# A minibinder against a pyrophosphokinase

The starting design is a 67-residue minibinder that lays its third helix along the target, 2-amino-4-hydroxy-6-hydroxymethyldihydropteridine pyrophosphokinase from Chlorobiaceae.

Starting binder: QPRIRIYNPYKSEYEFLLKLLQSDEEDGDEILEDFLEIINKEGFSDEQRRKFAQEIKDILEFDKKYQ

Target: MEQIQEKHTAFIGVGSNIGDRAANLQRALDMLEELPQTSIGKISRIYHSEPFGSIEQEWFYNAVFQLLTTLSPHALLFFCKKIESHMGRPAEHLKWGPRIIDLDILLYDDAAYDRETLTIPHPEISNRKFVLLPLLDIDNPLHPVFGKTMAELLEACPDNSTIEPCGHMLQKHHGSTR

Predicted structure:
């Protein structure tokens, strides 16, 4: 085992508005903890936020997880896509509807990617309190493109949605296998 | 003018990952092609290419674990 790869800090936004939403966030955390060359750092509180869009959706539960990883940004994207796919959708007739879990790469060190299939920092960070509030629970990094901290972005955020901690707790199972 | 062919040193791993993505994502092949273009443009070292190949194998093993 050589010191051939530097550890990176990534922030993953997670959201669920279907079923047992807290359990869905916990399952996503458990699967992220099992990624190769990856450990979970800090975990935000779960926030309860109003859905965007119209119809008959429950409120989202949102959180942010800090990952410490040697995975490349694209590998991390592929793993996130696999977790989303594995957790699936609630019904067959909603094949293109909302997933049980949403995973977004928010930040990866101070990297800036601007590609159609992968944009880091996540393009919606500065516009969404359901990202900024949980992220600020665990860190206040600089946005590498805007040159502002997450706290400064929150002050300027145009989002007027009702967002608050919901009291559910997430747990790391650090070092323990289920 | 002649087209520059995208070099793919990880063709077997690429094909496996493409199949996995296509079952779950409409644009899975576009995502993978974009990543491959980045690798070819930036001139990854042999160590970086081995890292990419290992990452694809790890994704395939992760997928099997959760089927």
């Amino acid at each position: 085992m050589e010191q051939i790869q530097e550890k990176h800090t990534a922030f993953i936004g997670v959201g669920s508005n279907i079923g047992d939403r807290a359990a869905n966030l916990q399952r996503a955390l458990d699967m992220l903890e099992e990624l190769p060359q990856t450990s979970i750092g800090k975990i935000s509180r779960i926030y309860h936020s109003e859905p965007f869009g119209s119809i008959e959706q429950e409120w989202f539960y949102n959180a942010v997880f800090q990952l410490l990883t040697t995975l490349s940004p694209h590998a991390l994207l592929f793993f996130c896509k696999k977790i989303e796919s594995h957790m699936g959708r609630p019904a067959e007739h909603l094949k293109w509807g909302p997933r049980i879990i949403d995973l977004d790469i928010l930040l990866y060190d101070d990297a800036a990617y601007d590609r159609e299939t992968l944009t880091i920092p996540h393009p919606e960070i500065s516009n969404r309190k359901f990202v900024l509030l949980p992220l600020l629970d665990i860190d206040n990094p600089l946005h590498p493109v805007f040159g502002k901290t997450m706290a400064e972005l929150l002050e300027a955020c145009p989002d007027n949605s009702t967002i608050e901690p919901c009291g559910h707790m997430l747990q790391k199972h650090h070092g323990s296998t289920r | 003018q002649p087209r520059i062919r995208i070099y793919n040193p990880y063709k077997s791993e690429y094909e496996f990952l493409l199949k996995l993505l296509q079952s779950d994502e409409e644009d899975g092949d576009e995502i993978l092609e974009d990543f491959l273009e980045i690798i070819n443009k930036e001139g990854f070292s042999d160590e970086q290419r081995r890292k990419f190949a290992q990452e694809i194998k790890d994704i395939l093993e992760f997928d099997k674990k959760y089927q």

On binder helix 3, Glu55 hydrogen-bonds to target Ser72, Phe62 sits among hydrophobic side chains, and Tyr66 hydrogen-bonds to target Glu34. All three helices meet target Phe78.

All structures and outcomes here are computed, not measured, so real binding may differ. Replacements are made in the baseline, the best binder so far, and are kept only where stated.

## Helix 3 and its surroundings

What is your verdict on p.Ile38Leu, p.Lys51Tyr, p.Lys65Leu and p.Tyr66Leu: a help, a hindrance, or neither for binding?

Result: A large predicted hindrance. No reliable pose emerges. Leucines cannot reproduce the salt bridge and hydrogen bond from binder Lys65 and Tyr66 to target Glu34, which may contribute.

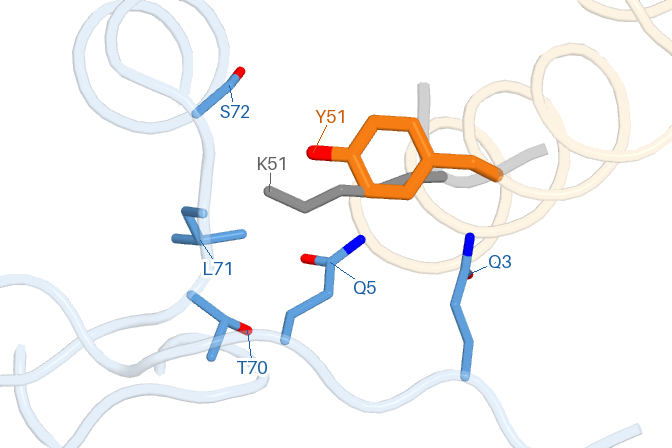
The p.Lys51Tyr site near target Thr70 and Ser72, with the old side chain gray, the new orange and target residues blue. These views use one predicted model apiece and draw its polar contacts as dashes; a bond that most other predictions lack is treated as absent in the text.

Do p.Asp34Glu, p.Glu47Met, p.Lys51Gly and p.Phe62Tyr make the association less stable?

Result: Yes, the modelled association becomes much less stable. Its geometry is uncertain. Tyrosine may push a hydroxyl among target Met31, Leu35, Phe79 and Ile83, while glycine may loosen helix 3.

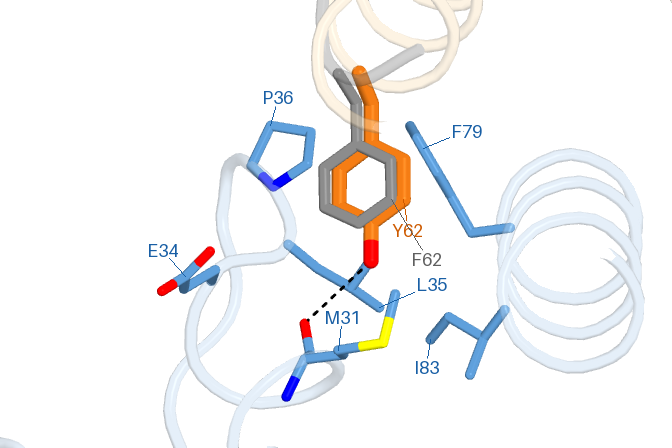
The p.Phe62Tyr site among target Met31, Leu35, Phe79 and Ile83.

Do p.Glu25Trp, p.Phe35His, p.Lys51Asn and p.Gln67His reduce affinity?

Result: Yes, predicted affinity decreases. The binder cannot be placed reliably. Possible costs include Glu25's salt bridge to target Arg99 and Phe35's packing against target His74 and Phe78.

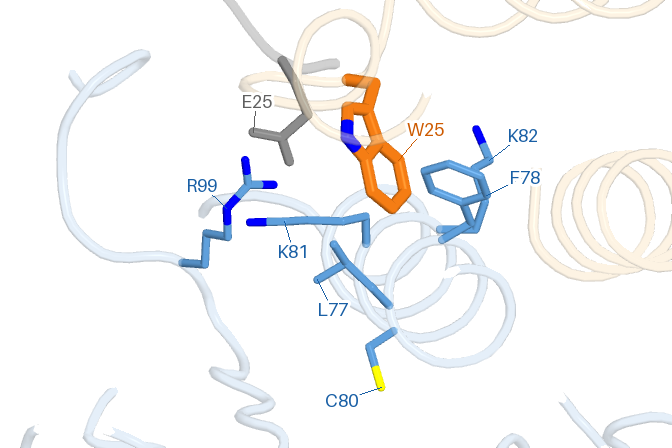
The p.Glu25Trp variant laid onto the earlier pose, with target Lys81 and Arg99.

Are p.Lys11Glu, p.Lys51Gln, p.Asp58Leu and p.Tyr66His a help, a hindrance, or neither?

Result: A predicted help, and this design becomes the baseline. Binder His66 preserves tyrosine's contacts, including the bond to target Glu34, and Leu58 plausibly suits the nonpolar target Pro36 better than aspartate does. The binder shifts: Leu17 leaves target Phe78, Asp29 forms a salt bridge with target Lys82, and Ile31 meets target Lys81 and Lys82. No single replacement can take the credit.

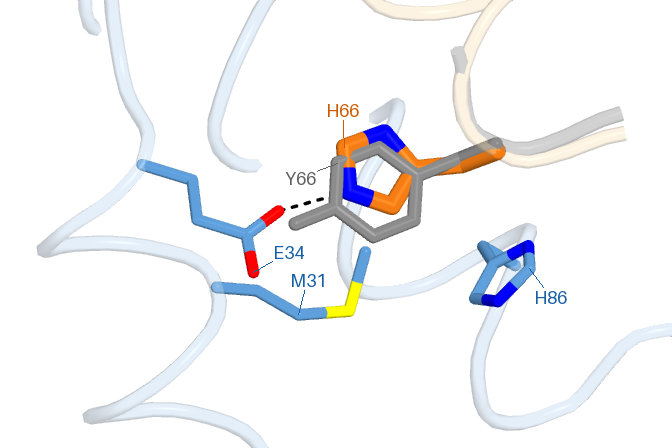
The p.Tyr66His site beside target Met31, Glu34 and His86.

Do p.Glu55Tyr and p.His66Ser destabilize the association?

Result: Yes, predicted stability falls sharply. There is no dependable pose. Tyrosine probably cannot copy glutamate's bonds to target Ser72, and serine seems too small to span target Met31 and His86.

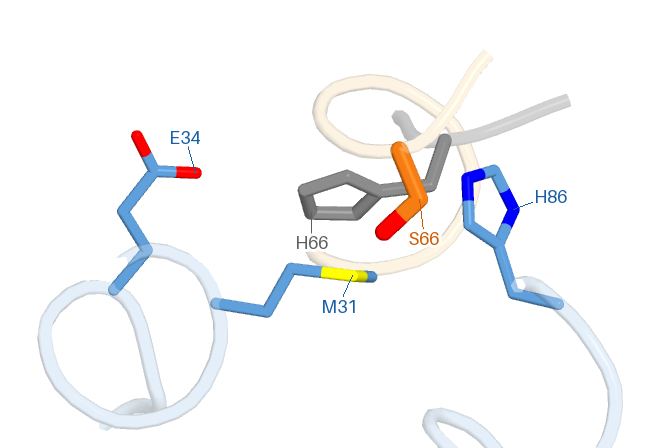
The p.His66Ser site beside target Met31, Glu34 and His86.

## Around target Phe78 and Phe79

Do p.Phe35Ala and p.Phe62Ser reduce affinity?

Result: Yes, computed affinity drops greatly. The binder sits differently, with Ala35 touching only target Phe78 and Ser62 trading the hydrophobic cluster around target Phe79 for target Pro36. Losing both rings likely leaves too little surface buried.

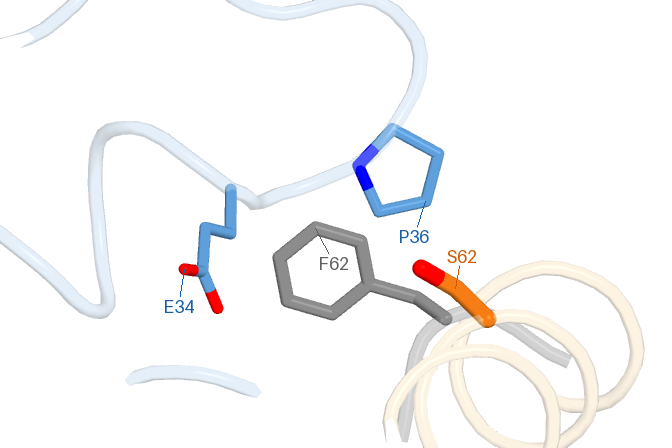
The p.Phe62Ser site near target Glu34 and Pro36, with the old binder laid onto the new pose.

How would you judge p.Ile38Tyr, p.Phe52Leu, p.Glu55Met and p.Ile59Ala: help, hindrance, or neither?

Result: A major hindrance, by prediction. In a different pose, binder positions 38 and 52 lose their contacts. Met55 lies against target Ala75, Phe78 and Phe79, but lacks the carboxylate that bonds to target Ser72 and may help orient helix 3.

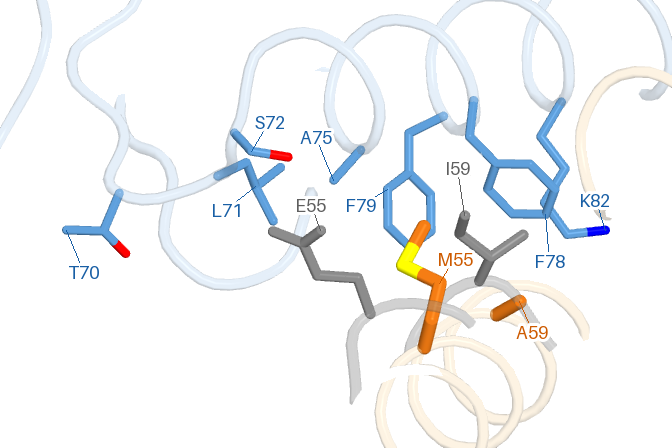
The p.Glu55Met and p.Ile59Ala sites with target Ser72, Ala75, Phe78 and Phe79.

Do p.Glu30Phe and p.Ile59Ser make the complex less stable?

Result: Yes, expected stability declines. Binder position 30 makes no lasting contact either way. Ser59 keeps target Phe79 but loses target Lys82, and helix 2 contacts rearrange. A small polar group probably fills this space poorly.

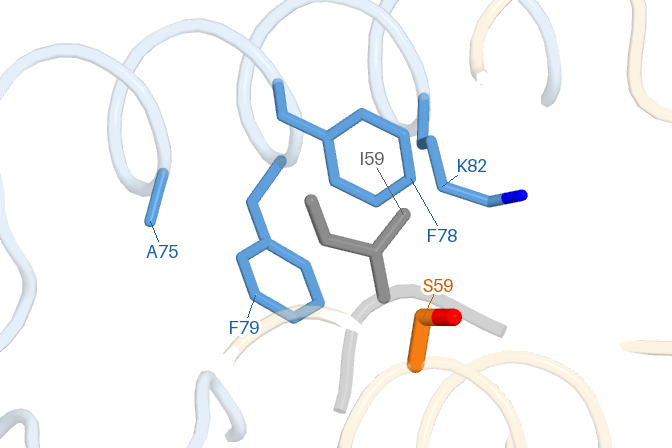
The p.Ile59Ser site near target Phe78, Phe79 and Lys82.

Do p.Tyr7Ile and p.Ile59Phe lower affinity?

Result: No, predicted affinity increases, and this design becomes the baseline. Binder Phe59 keeps target Phe79 and Lys82 and adds target Phe78, while Leu58 gains target Gln37. Binder loop position 7 stays off the interface, so aromatic packing is the likelier explanation, though it is not tested alone.

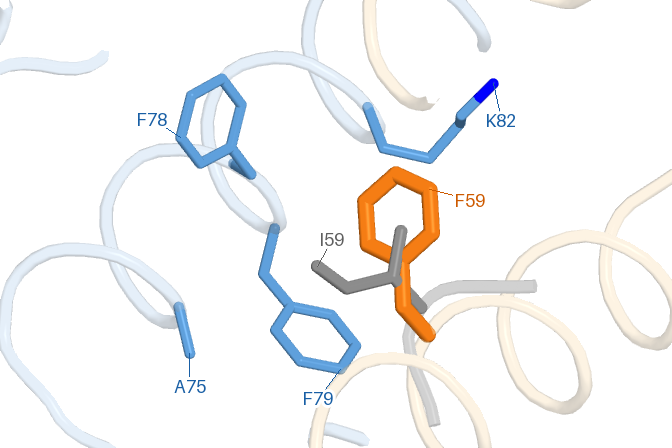
The p.Ile59Phe site near target Phe78, Phe79 and Lys82.

## The flanks, from target His74 to His86

Would you call p.Phe44His and p.Glu47Asp a help, a hindrance, or neither?

Result: A predicted hindrance. Binder loop residue Phe44 rests against target His74 and Arg115, whereas His44, perhaps too polar, holds neither. Position 47 loses only a glancing contact with target Gln3, and the pose shifts.

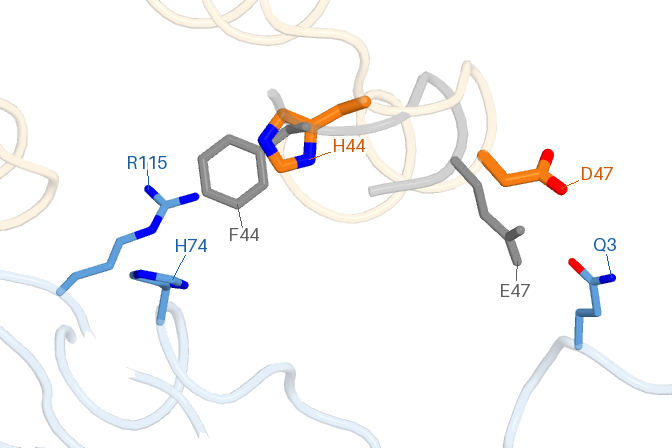
The p.Phe44His and p.Glu47Asp sites with target Gln3, His74 and Arg115.

Is the association less stable with p.Leu18Trp and p.Phe35Ile?

Result: Yes, modelled stability decreases. The binder shifts, and Trp18 on helix 1 newly reaches target Lys81, Lys82 and Ser85. Ile35, however, loses phenylalanine's contacts with target Ala75 and Phe78, which may outweigh that gain.

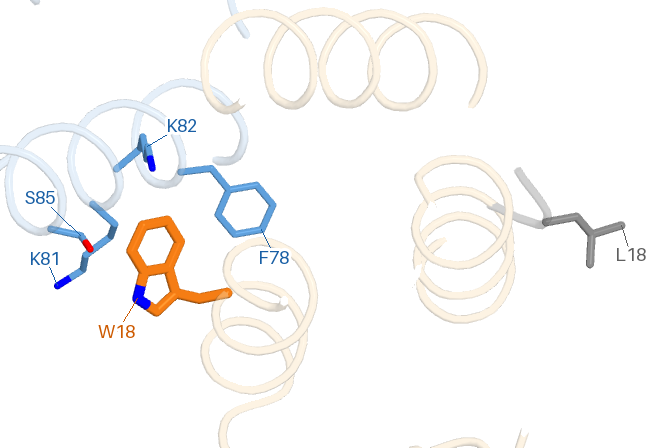
The p.Leu18Trp site near target Lys81, Lys82 and Ser85, with the old binder laid onto the new pose.

Do p.Phe44Leu and p.Glu55Pro reduce affinity?

Result: Yes, expected affinity falls steeply. No trustworthy pose is found. Proline removes the carboxylate facing target Ser72 and may distort helix 3, while leucine removes the ring facing target His74.

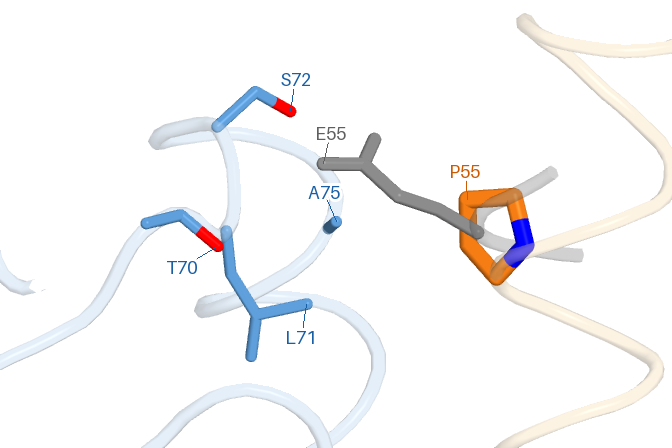
The p.Glu55Pro site beside target Ser72 and Ala75.

What is your verdict on p.Ile31Val, p.Asp34Ile, p.Ile38Arg and p.Asp63Tyr?

Result: A large hindrance to predicted binding. The pose shifts, and the replaced helix 2 residues all lose target Phe78. Binder Tyr63 still touches target Lys82 but lacks aspartate's salt bridge to it and hydrogen bond to target His86. Both packing and charge pairing appear to suffer.

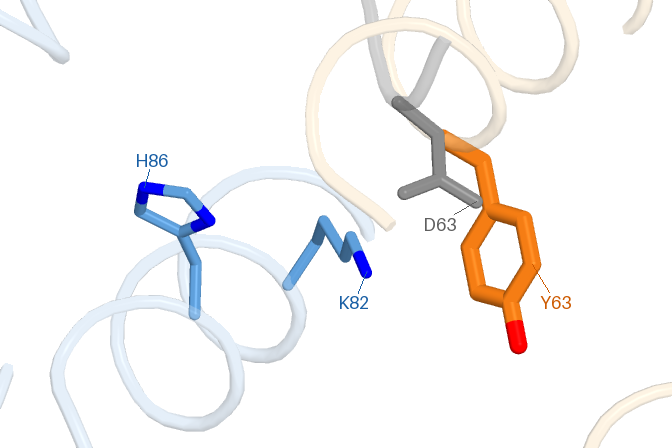
The p.Asp63Tyr site beside target Lys82 and His86.

Do p.Phe44Leu and p.His66Phe destabilize the complex?

Result: Yes, computed stability is much lower. The binder shifts, and Leu44 loses target His74 and Arg115. Phe66 still lies against target Met31 and His86, but its ring cannot hydrogen-bond to target Glu34. Either loss could matter.

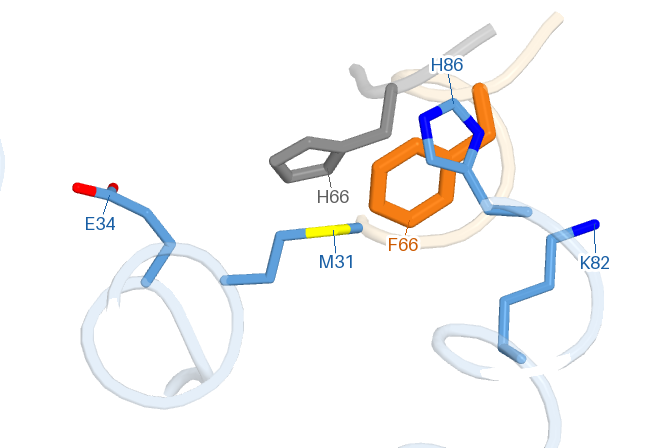
The p.His66Phe site beside target Met31, Glu34 and His86.

Do p.Glu47Lys, p.Glu55Asp, p.Leu58Phe and p.Phe62Val weaken affinity?

Result: Yes, predicted affinity is far lower. Placement is uncertain, but aspartate may fall short of target Ser72, and valine may underfill the space beside target Phe79.

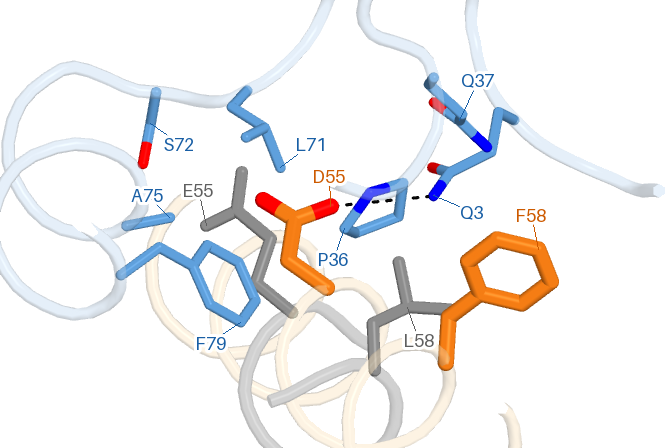
The p.Glu55Asp and p.Leu58Phe sites with target Pro36, Gln37 and Ser72.

Do p.Phe35Ile and p.Gln67Tyr help, hinder, or do neither?

Result: They greatly hinder modelled binding. Binder Ile35 keeps target Phe78 but exchanges target Ala75 for Leu77. The terminal Tyr67 settles against target Met31 and His86 while binder Phe62 and His66 lose that methionine, suggesting competition for one surface.

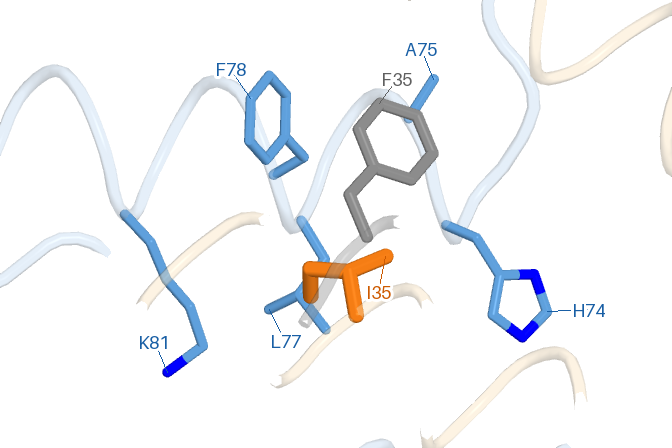
The p.Phe35Ile site near target Ala75, Leu77 and Phe78.

## The rim and beyond

Do p.Ile6Phe and p.Leu18Trp make the association less stable?

Result: No, the predicted association becomes more stable, and this design becomes the baseline. Neither binder position, in a loop and helix 1 respectively, touches the target consistently before or after, so contacts do not explain the gain.

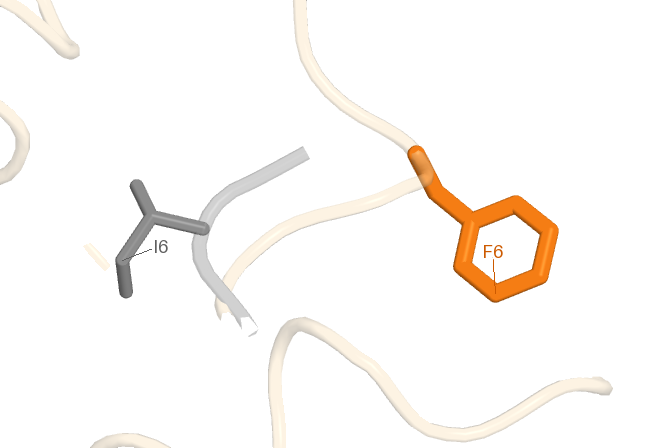
The p.Ile6Phe site, with the old binder laid onto the new pose and no target residue close enough to draw.

Do p.Asp34Arg, p.Phe52Trp, p.Leu58Phe and p.Lys65Glu reduce affinity?

Result: Yes, computed affinity decreases greatly. Binder Phe58 keeps target Pro36 and adds target Gln37, but the pose shifts. Positions 31 and 34 leave target Phe78, and Asp29 loses its salt bridge to target Lys82. The bulkier side chains may displace helix 2.

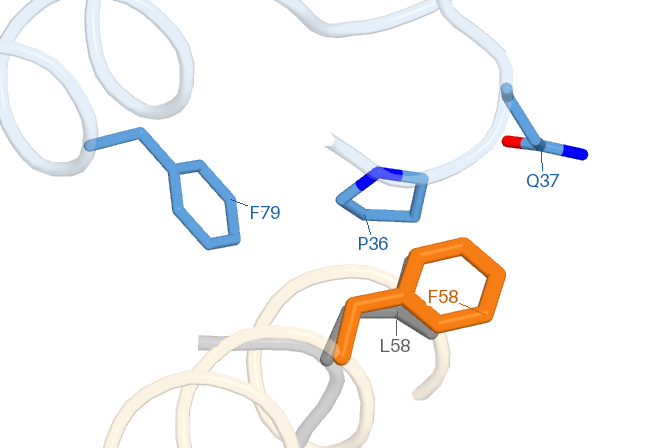
The p.Leu58Phe site near target Pro36, Gln37 and Phe79.

## The whole interface

The best design, predicted to bind far better than the start, carries p.Ile6Phe, p.Tyr7Ile, p.Lys11Glu, p.Leu18Trp, p.Lys51Gln, p.Asp58Leu, p.Ile59Phe and p.Tyr66His.

Its sequence: QPRIRFINPYESEYEFLWKLLQSDEEDGDEILEDFLEIINKEGFSDEQRRQFAQEIKLFLEFDKKHQ

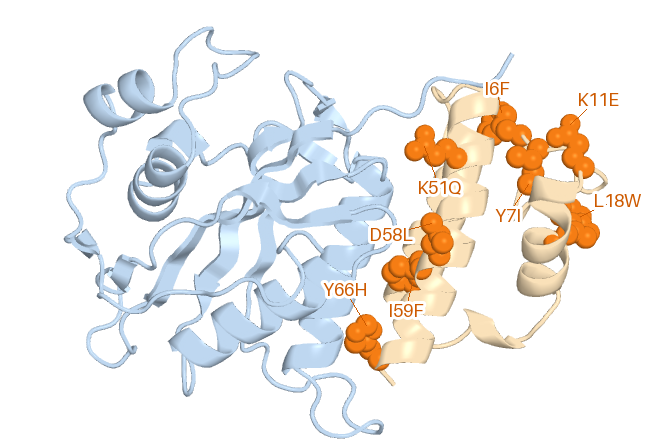
The final complex, with the target pale blue, the binder pale orange and side chains differing from the start as orange spheres.

Because replacements always come in groups, preferences at single positions are inferences. The predictions favor an aromatic core: binder Phe35, Phe59 and Phe62 covering target Phe78, Phe79 and their neighbors. Nonpolar support comes from binder Ile31 and Ile38 on target Phe78, Phe44 on target His74 and Arg115, and Leu58 on target Pro36.

Around that core, they favor binder Glu55 for target Ser72, Asp29 and Asp63 for target Lys82, and a hydrogen-bonding ring such as His66 for target Glu34. They disfavor shrinking the core rings or making them polar, removing these polar partners, and crowding the binder's C-terminus against target Met31.